Reading a minibinder's interface with CheX, swap by swap

The starting design is a 77-residue helical minibinder that lies against a mostly helical face of CheX, a bacterial chemotaxis protein.

Target sequence: MLDTIDYSVKHFFKHILRSKLETTNSLDNAEYYGASICLGDNVKELSCYLIFKKESLQALASRLLGDDAKMSEDDYCDLCKEVANQIIGYAKRLLADAYDDYTISVPEYLGKVKDFKLGFTHEFFYKLEENTFCVGIIEKKK

Starting binder: GPADEAEARAFVREAVEIRRSDESFSERLRRFDAVAARLAGSSDPDALSRYLSFLEELPEPIARRLQSVTRFAFGSR

This is the structural model for those sequences.
Amino acid sequence: MLDTIDYSVKHFFKHILRSKLETTNSLDNAEYYGASICLGDNVKELSCYLIFKKESLQALASRLLGDDAKMSEDDYCDLCKEVANQIIGYAKRLLADAYDDYTISVPEYLGKVKDFKLGFTHEFFYKLEENTFCVGIIEKKK
Amino acid sequence: GPADEAEARAFVREAVEIRRSDESFSERLRRFDAVAARLAGSSDPDALSRYLSFLEELPEPIARRLQSVTRFAFGSR
Repeated sequence: MLDTIDYSVKHFFKHILRSKLETTNSLDNAEYYGASICLGDNVKELSCYLIFKKESLQALASRLLGDDAKMSEDDYCDLCKEVANQIIGYAKRLLADAYDDYTISVPEYLGKVKDFKLGFTHEFFYKLEENTFCVGIIEKKK
Repeated sequence: GPADEAEARAFVREAVEIRRSDESFSERLRRFDAVAARLAGSSDPDALSRYLSFLEELPEPIARRLQSVTRFAFGSR
């Protein structure tokens, strides 16, 4: 599941936005906003945390509609949740081609993320136009 | 055929109108999601490809953004 999630992140930015991501080892010291979504099979559940610098969300919005000056906090919330849904949703579809029994939750908005001590078992760090974001994962056995 | 082309061009006109509207970012994305649902539900199996191809007739910055937002809206399906 982890390699498929990493592939889905890169696919999303390459295919939808025609952007090449860089991988990195950490997040910049900045304000972040997050959404969570769960992806599970018969054996385990991944709680996936997608954590974006605000400027990363602004860059994404500009690439989609060309005007980020009018975005409210509700707009950031909706965009953050939808990106999480698409990335993990696509990963689920790729996994379902090999196995039949994957489940996905609805995304949940986390608001500002100030503390990254959530106990992630796995972390992926990326850069979009010099702005960092992260996919943090908490794995639980069922 | 001609009916399938007319349908795809109607979707392009709708996409342009949504982009230009005074609605919020989230409201415009929701309307693009509705366009994606209707493209996915079309009897034309090439509806999306035809629509994306006709978007290329628009000025480059507009065409690129509409292609991206439509692919984004399809990603939720």

The binder makes contact through its second and fourth helices. From helix 2, F25, R28 and F32 gather around target L65, while binder S26 hydrogen bonds to target D75 and D78. From helix 4, V69 meets target L64, and binder R71 and F72 lie near target I16. All the structures and outcomes here are computational predictions, judged at the interface, and none has been measured. Each round makes one swap in the binder and compares it with the running best, initially the starting design.

Round 1 is F72->S. The phenylalanine touches target F12, I16, L64, E82, V83 and Q86, and its backbone hydrogen bonds to Q86. Of the two designs, the running best is predicted to be the better binder by far. The variant has no reliable placement on the target, so there are no new contacts to read. A small polar serine probably leaves this largely hydrophobic pocket empty.

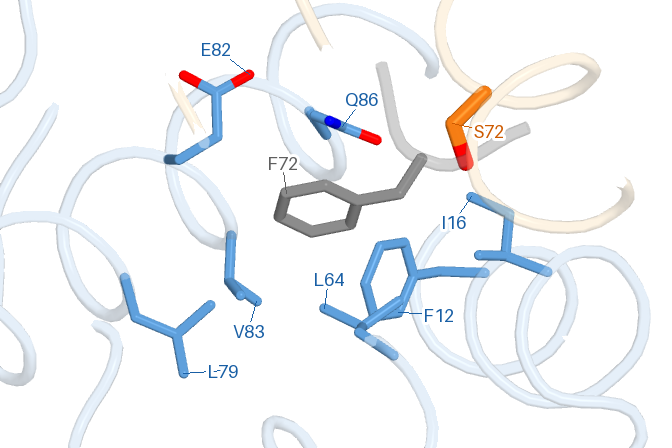
F72->S overlaid on the earlier design's pose, with the old side chain gray, the new one orange, and target residues including F12, L64 and Q86 blue. Only one of the repeated predictions is pictured each time, with dashes for its possible hydrogen bonds; the description keeps to bonds found in a majority of the models.

Round 2, F72->I, puts a branched hydrocarbon in place of the same ring between target F12, L64 and V83. Predicted engagement falls sharply, and again the binder's position is uncertain. Hydrophobicity alone is evidently not enough. Isoleucine branches close to the backbone and likely cannot reach as deep as the ring.

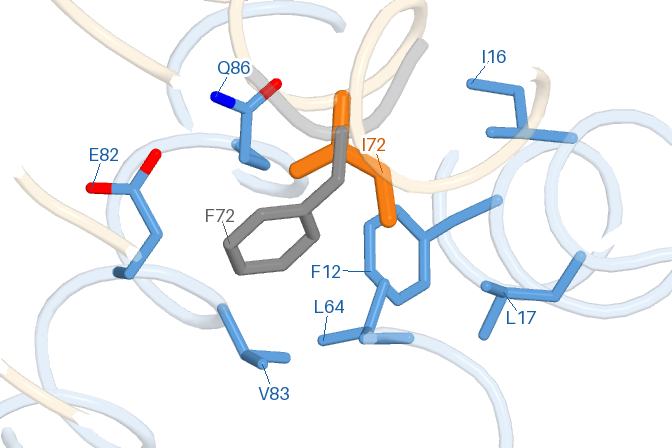
F72->I among target F12, I16, L64, V83 and Q86.

Round 3 is F25->M, on helix 2, where the ring contacts target A61, L65, M71, D75 and L79. With this swap, the complex is expected to form less readily. Methionine keeps those neighbors except A61, and binder L29 now touches target L65. A thin, flexible chain probably fills this hollow less completely than a broad, rigid ring.

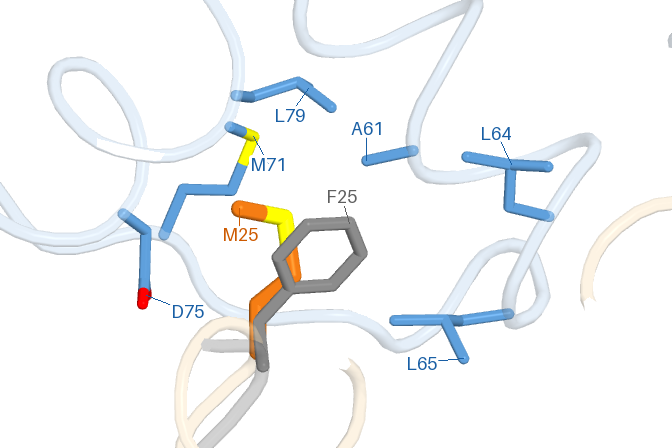
F25->M with target A61, L65, M71, D75 and L79.

Round 4 is R71->P. The arginine rests against target H15 and I16, close to the like charge of target R18. The swap looks highly unfavorable to predicted binding, and no dependable pose emerges. Proline lacks the backbone NH that a helix needs, so it may distort helix 4 right beside binder F72. That makes this a poor test of the arginine's own contribution.

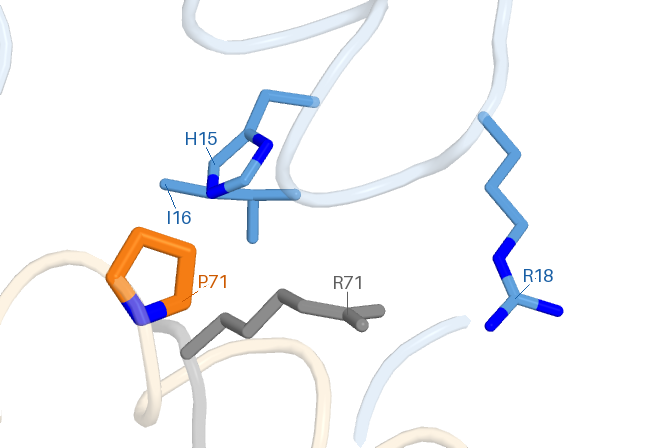
R71->P superimposed on the earlier design's pose, near target H15, I16 and R18.

Round 5 is R28->N, at a helix 2 position that leans on target L65. The computed verdict is strongly unfavorable. Asparagine still touches L65, and binder R65 even gains contact with target L64 and L65, so the contacts do not explain the drop. Possibly arginine's long hydrocarbon stem covers the leucine better, and asparagine is also a poor helix former.

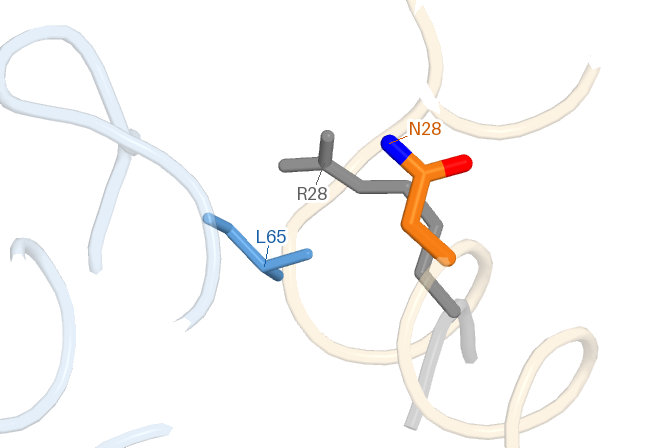
R28->N beside target L65.

Round 6 is R64->K, at a helix 4 residue that has no consistent contact with CheX. Neither design comes out as the better predicted binder. Lysine makes no lasting contact either, and trading one long positive side chain for another presumably changes little here. The arginine stays.

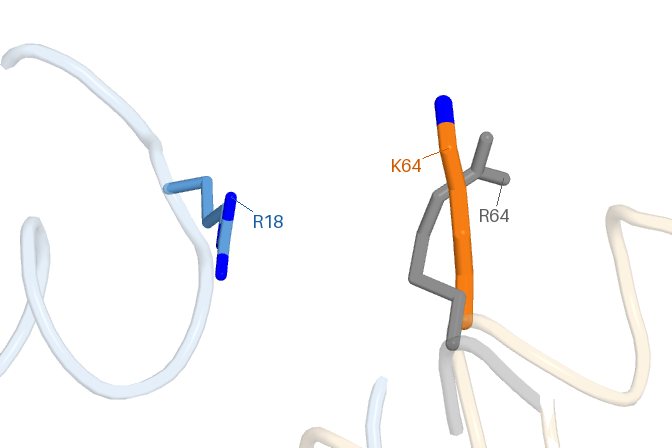
R64->K, with target R18 drawn.

Round 7, F25->N, returns to the ring that sits among target A61, L65, M71 and L79. Modelled engagement is greatly reduced, and the variant cannot be placed with confidence. Methionine at least kept this site hydrophobic. Asparagine is both shorter and polar, and the surrounding hydrocarbon offers its amide little in exchange for lost water.

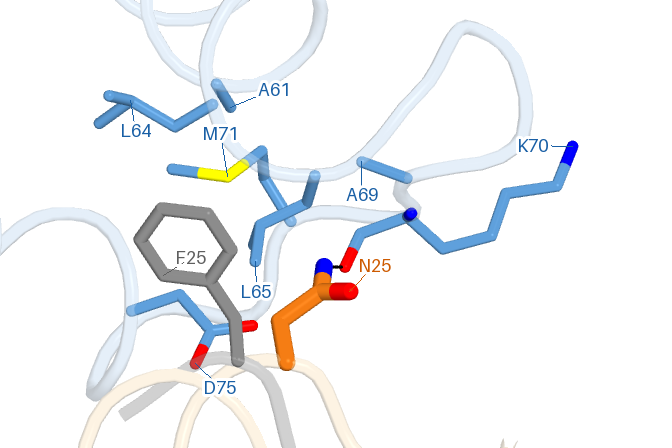
F25->N near target A61, L65, M71 and D75.

Round 8 is F72->L, at the ring that spans from target F12 and I16 to E82 and V83. The complex is predicted to form less readily, though the loss is smaller than with serine or isoleucine. Leucine holds on to target F12, I16, L64 and Q86, including the backbone bond, but misses E82 and V83. Elsewhere, binder R71 loses target I16, and binder R65 bonds to the backbone of target S62. Leucine branches farther out than isoleucine, which may let it fill more of the pocket while still falling short of phenylalanine.

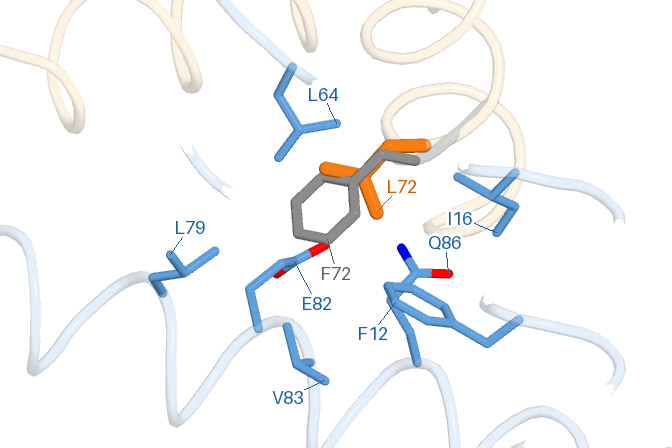
F72->L with target F12, I16, L64, E82, V83 and Q86.

Round 9, R28->E, reverses the charge of the arginine lying against target L65. This appears unfavorable to binding in the model. Glutamate still touches L65. Binder R19 now contacts that leucine, bonds to its backbone and forms a salt bridge with target D68, while binder S26 loses some contact with target D78 and binder R71 is no longer near target R18. Since neutral asparagine fares worse, charge cannot be the whole story. Side-chain length and helix preference would fit the order of arginine, then glutamate, then asparagine.

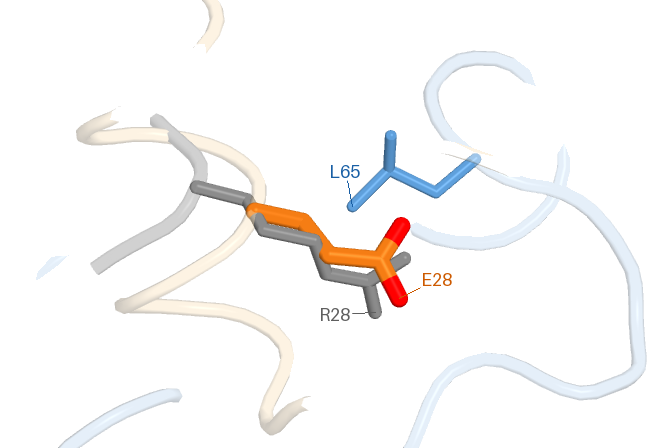
R28->E next to target L65.

Round 10 is V69->T, on helix 4, where valine touches target L64. The prediction counts against the swap. Threonine hydrogen bonds to the backbone of L64 in place of the hydrophobic contact. The two side chains have nearly the same shape, so the likely lesson is that a methyl suits this spot better than a hydroxyl, even one that finds a partner.

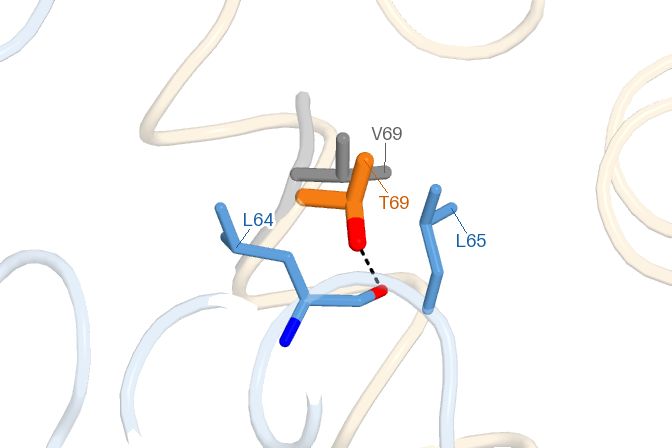
V69->T beside target L64 and L65.

Round 11 is S24->V, in the loop just before helix 2, where serine only grazes target D75. The running best is by far the better predicted binder, and the variant finds no settled pose. So faint a contact cannot account for that. Serine in such a position often caps a helix by bonding to its exposed backbone NH groups, and valine may unsettle the turn that presents binder F25 and S26.

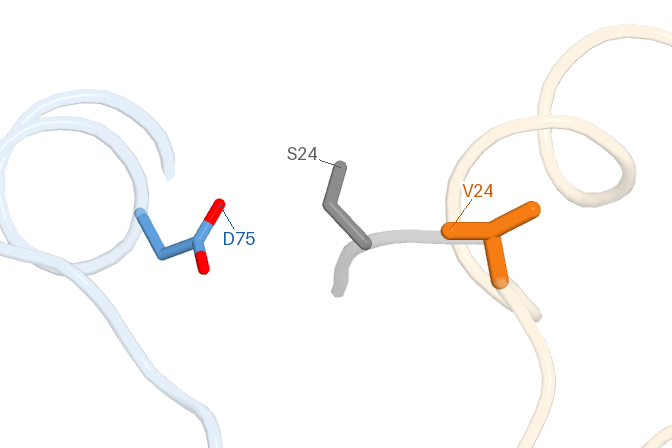
S24->V laid over the earlier design's pose, near target D75.

Round 12, S24->A, puts a smaller side chain at that same point of light contact with target D75. Predicted engagement is reduced, though less than with valine. Alanine still brushes D75, and binder R71 loses its contact with target I16. Both results fit the capping idea: neither replacement has a hydroxyl, and valine adds awkward bulk as well.

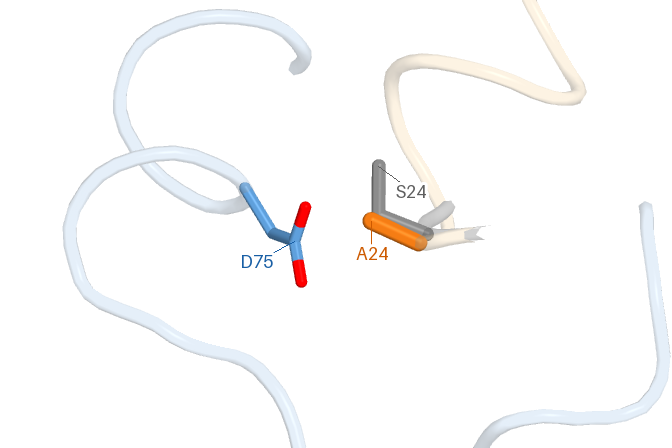
S24->A near target D75.

Round 13 is S26->D. This serine, near the start of helix 2, hydrogen bonds to target D75 and D78, and its backbone also bonds to D75. After the swap, the complex is expected to form less readily. The backbone bond survives, but the side-chain bonds vanish and the new carboxylate sits close to both target aspartates. Replacing a hydrogen bond donor with a repelling charge is the probable cost.

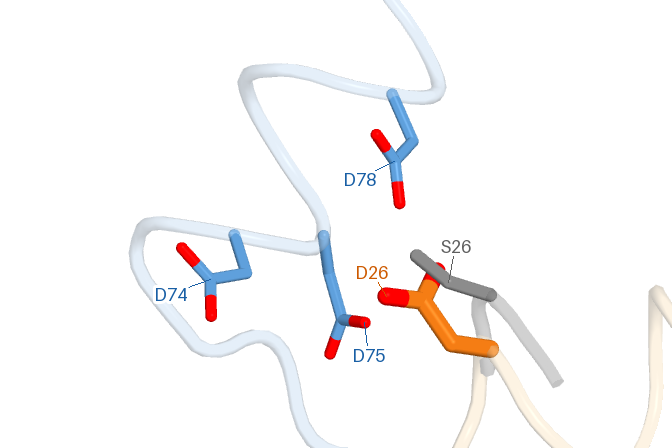
S26->D with target D74, D75 and D78.

Round 14 is G75->L, at the end of helix 4, where glycine only skims target Q86 and R93. The swap appears favorable to predicted binding, and the variant becomes the running best. Leucine nestles against target F12, I16, Q86 and Y90, with backbone bonds to Q86 and R93. Binder A73 takes over F72's backbone bond to target Q86, binder L29 and D33 come near target E82, and binder R71 is no longer close to target R18. The gain likely comes from covering hydrophobic surface that glycine left bare, even with D33 now near a like charge.

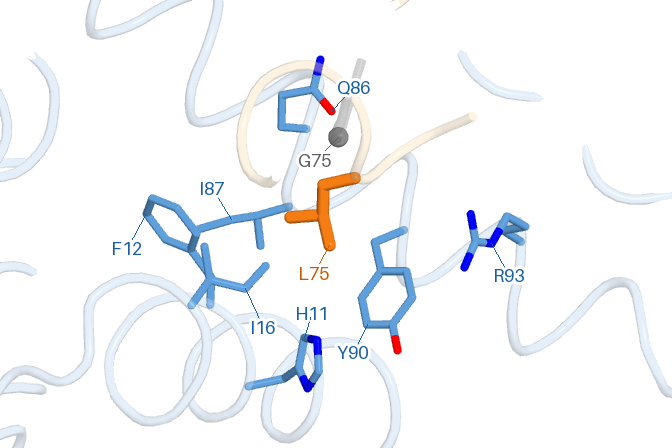
G75->L among target F12, I16, Q86, Y90 and R93.

Round 15 adds R19->Y to the design carrying L75. This helix 1 arginine has no persistent contact with the target. The computed effect is favorable, so Y19 joins L75 in the running best. Tyrosine lies against target L65, binder R28 forms a salt bridge with target D67, and binder R65 reaches target L64, although binder L75 gives up its backbone bond to target Q86. The ring probably helps enclose L65, with the new salt bridge perhaps contributing too.

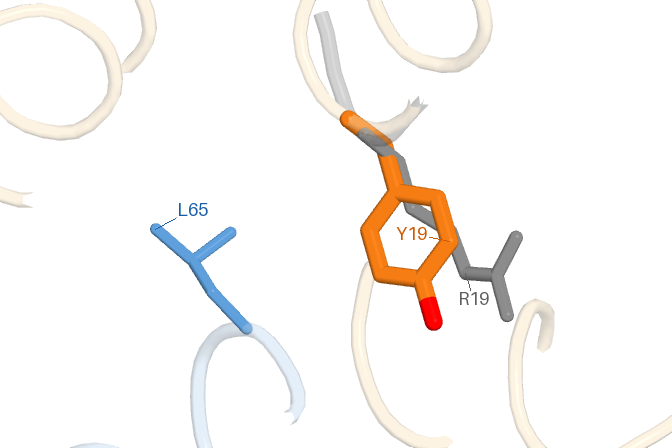
R19->Y beside target L65.

Round 16 is R65->N, on helix 4, where the arginine now runs along target L64 and G66. Of the two, the running best is the better predicted binder. Asparagine instead touches target R63 and bonds to the backbone of target S62. Binder S26 and R28 gain bonds to the target backbone and binder Y19 reaches target G66, while binder A73 loses its bond to target Q86. As with V69->T, new hydrogen bonds apparently do not repay the lost packing against target L64.

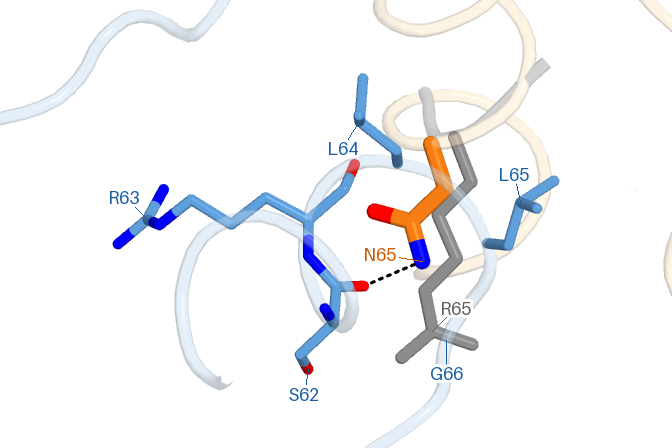
R65->N with target S62, R63, L64 and G66.

Round 17, F72->Y, adds a hydroxyl to the ring that currently contacts target F12, L64, E82, V83 and Q86. Predicted engagement drops steeply, leaving no trustworthy pose. The pocket probably has neither room nor a partner for the hydroxyl. Taken with serine, isoleucine and leucine, this suggests a close fit to phenylalanine.

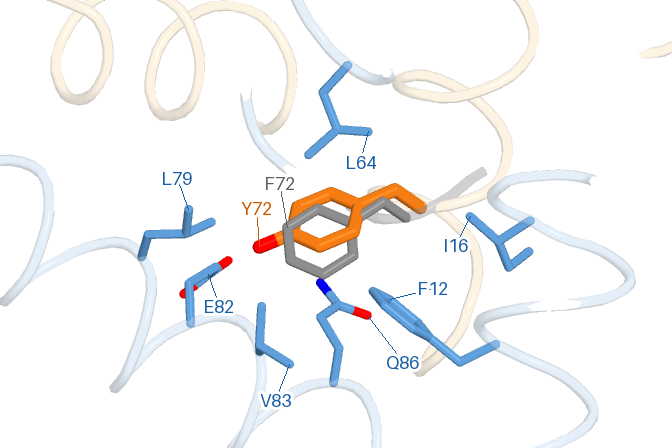
F72->Y among target F12, L64, E82, V83 and Q86.

Round 18 is E60->P, in a binder loop that makes no regular contact with CheX. The complex is predicted to form about as readily as before, and the glutamate stays. Proline makes no steady contact either. A loop away from the interface can presumably absorb it in a way that helix 4 could not at position 71.

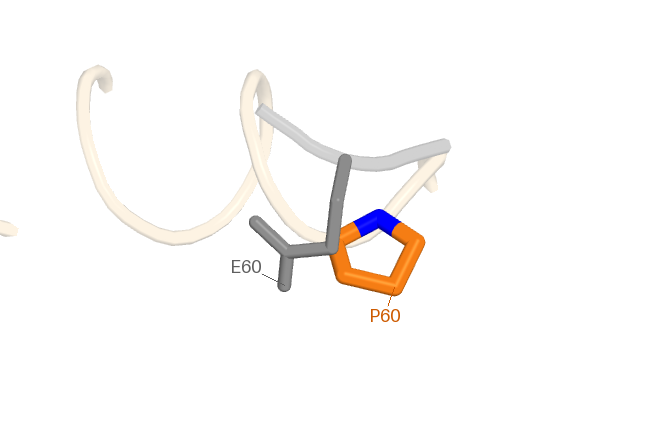
E60->P, with no target residue near enough to draw.

The overall best is the starting design plus G75->L and R19->Y. It is predicted to bind far better than the start, with a confidently modelled interface.

Final binder: GPADEAEARAFVREAVEIYRSDESFSERLRRFDAVAARLAGSSDPDALSRYLSFLEELPEPIARRLQSVTRFAFLSR

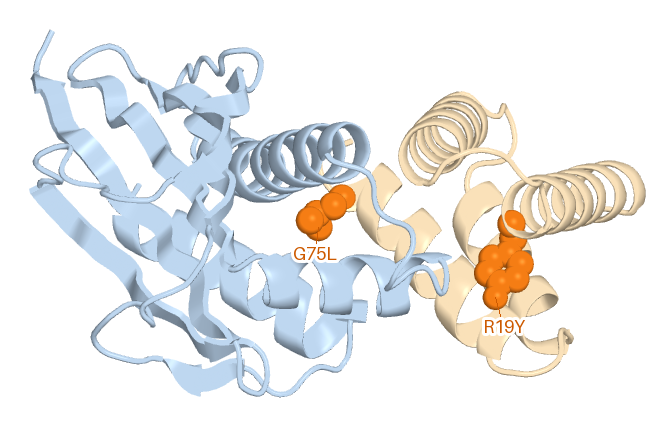
The whole final complex, with CheX pale blue, the binder pale orange and the changed side chains as orange spheres.

The predictions favor a binder with two phenylalanine anchors: F72 in the pocket lined by target F12, L64 and V83, and F25 among target A61, L65, M71 and L79. They also favor hydrophobic cover next to those anchors, where both gains come from positions that had little or no contact. Binder L75 covers target F12, I16 and Y90, and binder Y19 joins F32 around target L65. Valine at binder position 69 and long arginines at 28 and 65 suit the surface around target L64 and L65. Near target D75 and D78, the preference is for serine at binder position 26 as a hydrogen bond donor, and at 24 as a likely helix cap.

By the same predictions, avoid shrinking either anchor or adding polar groups to it, placing an acid opposite the target's aspartates, putting proline in helix 4, or trading hydrophobic contact with target L64 for a hydrogen bond. Binder positions 60 and 64 make no steady contact and tolerate the one swap tried at each.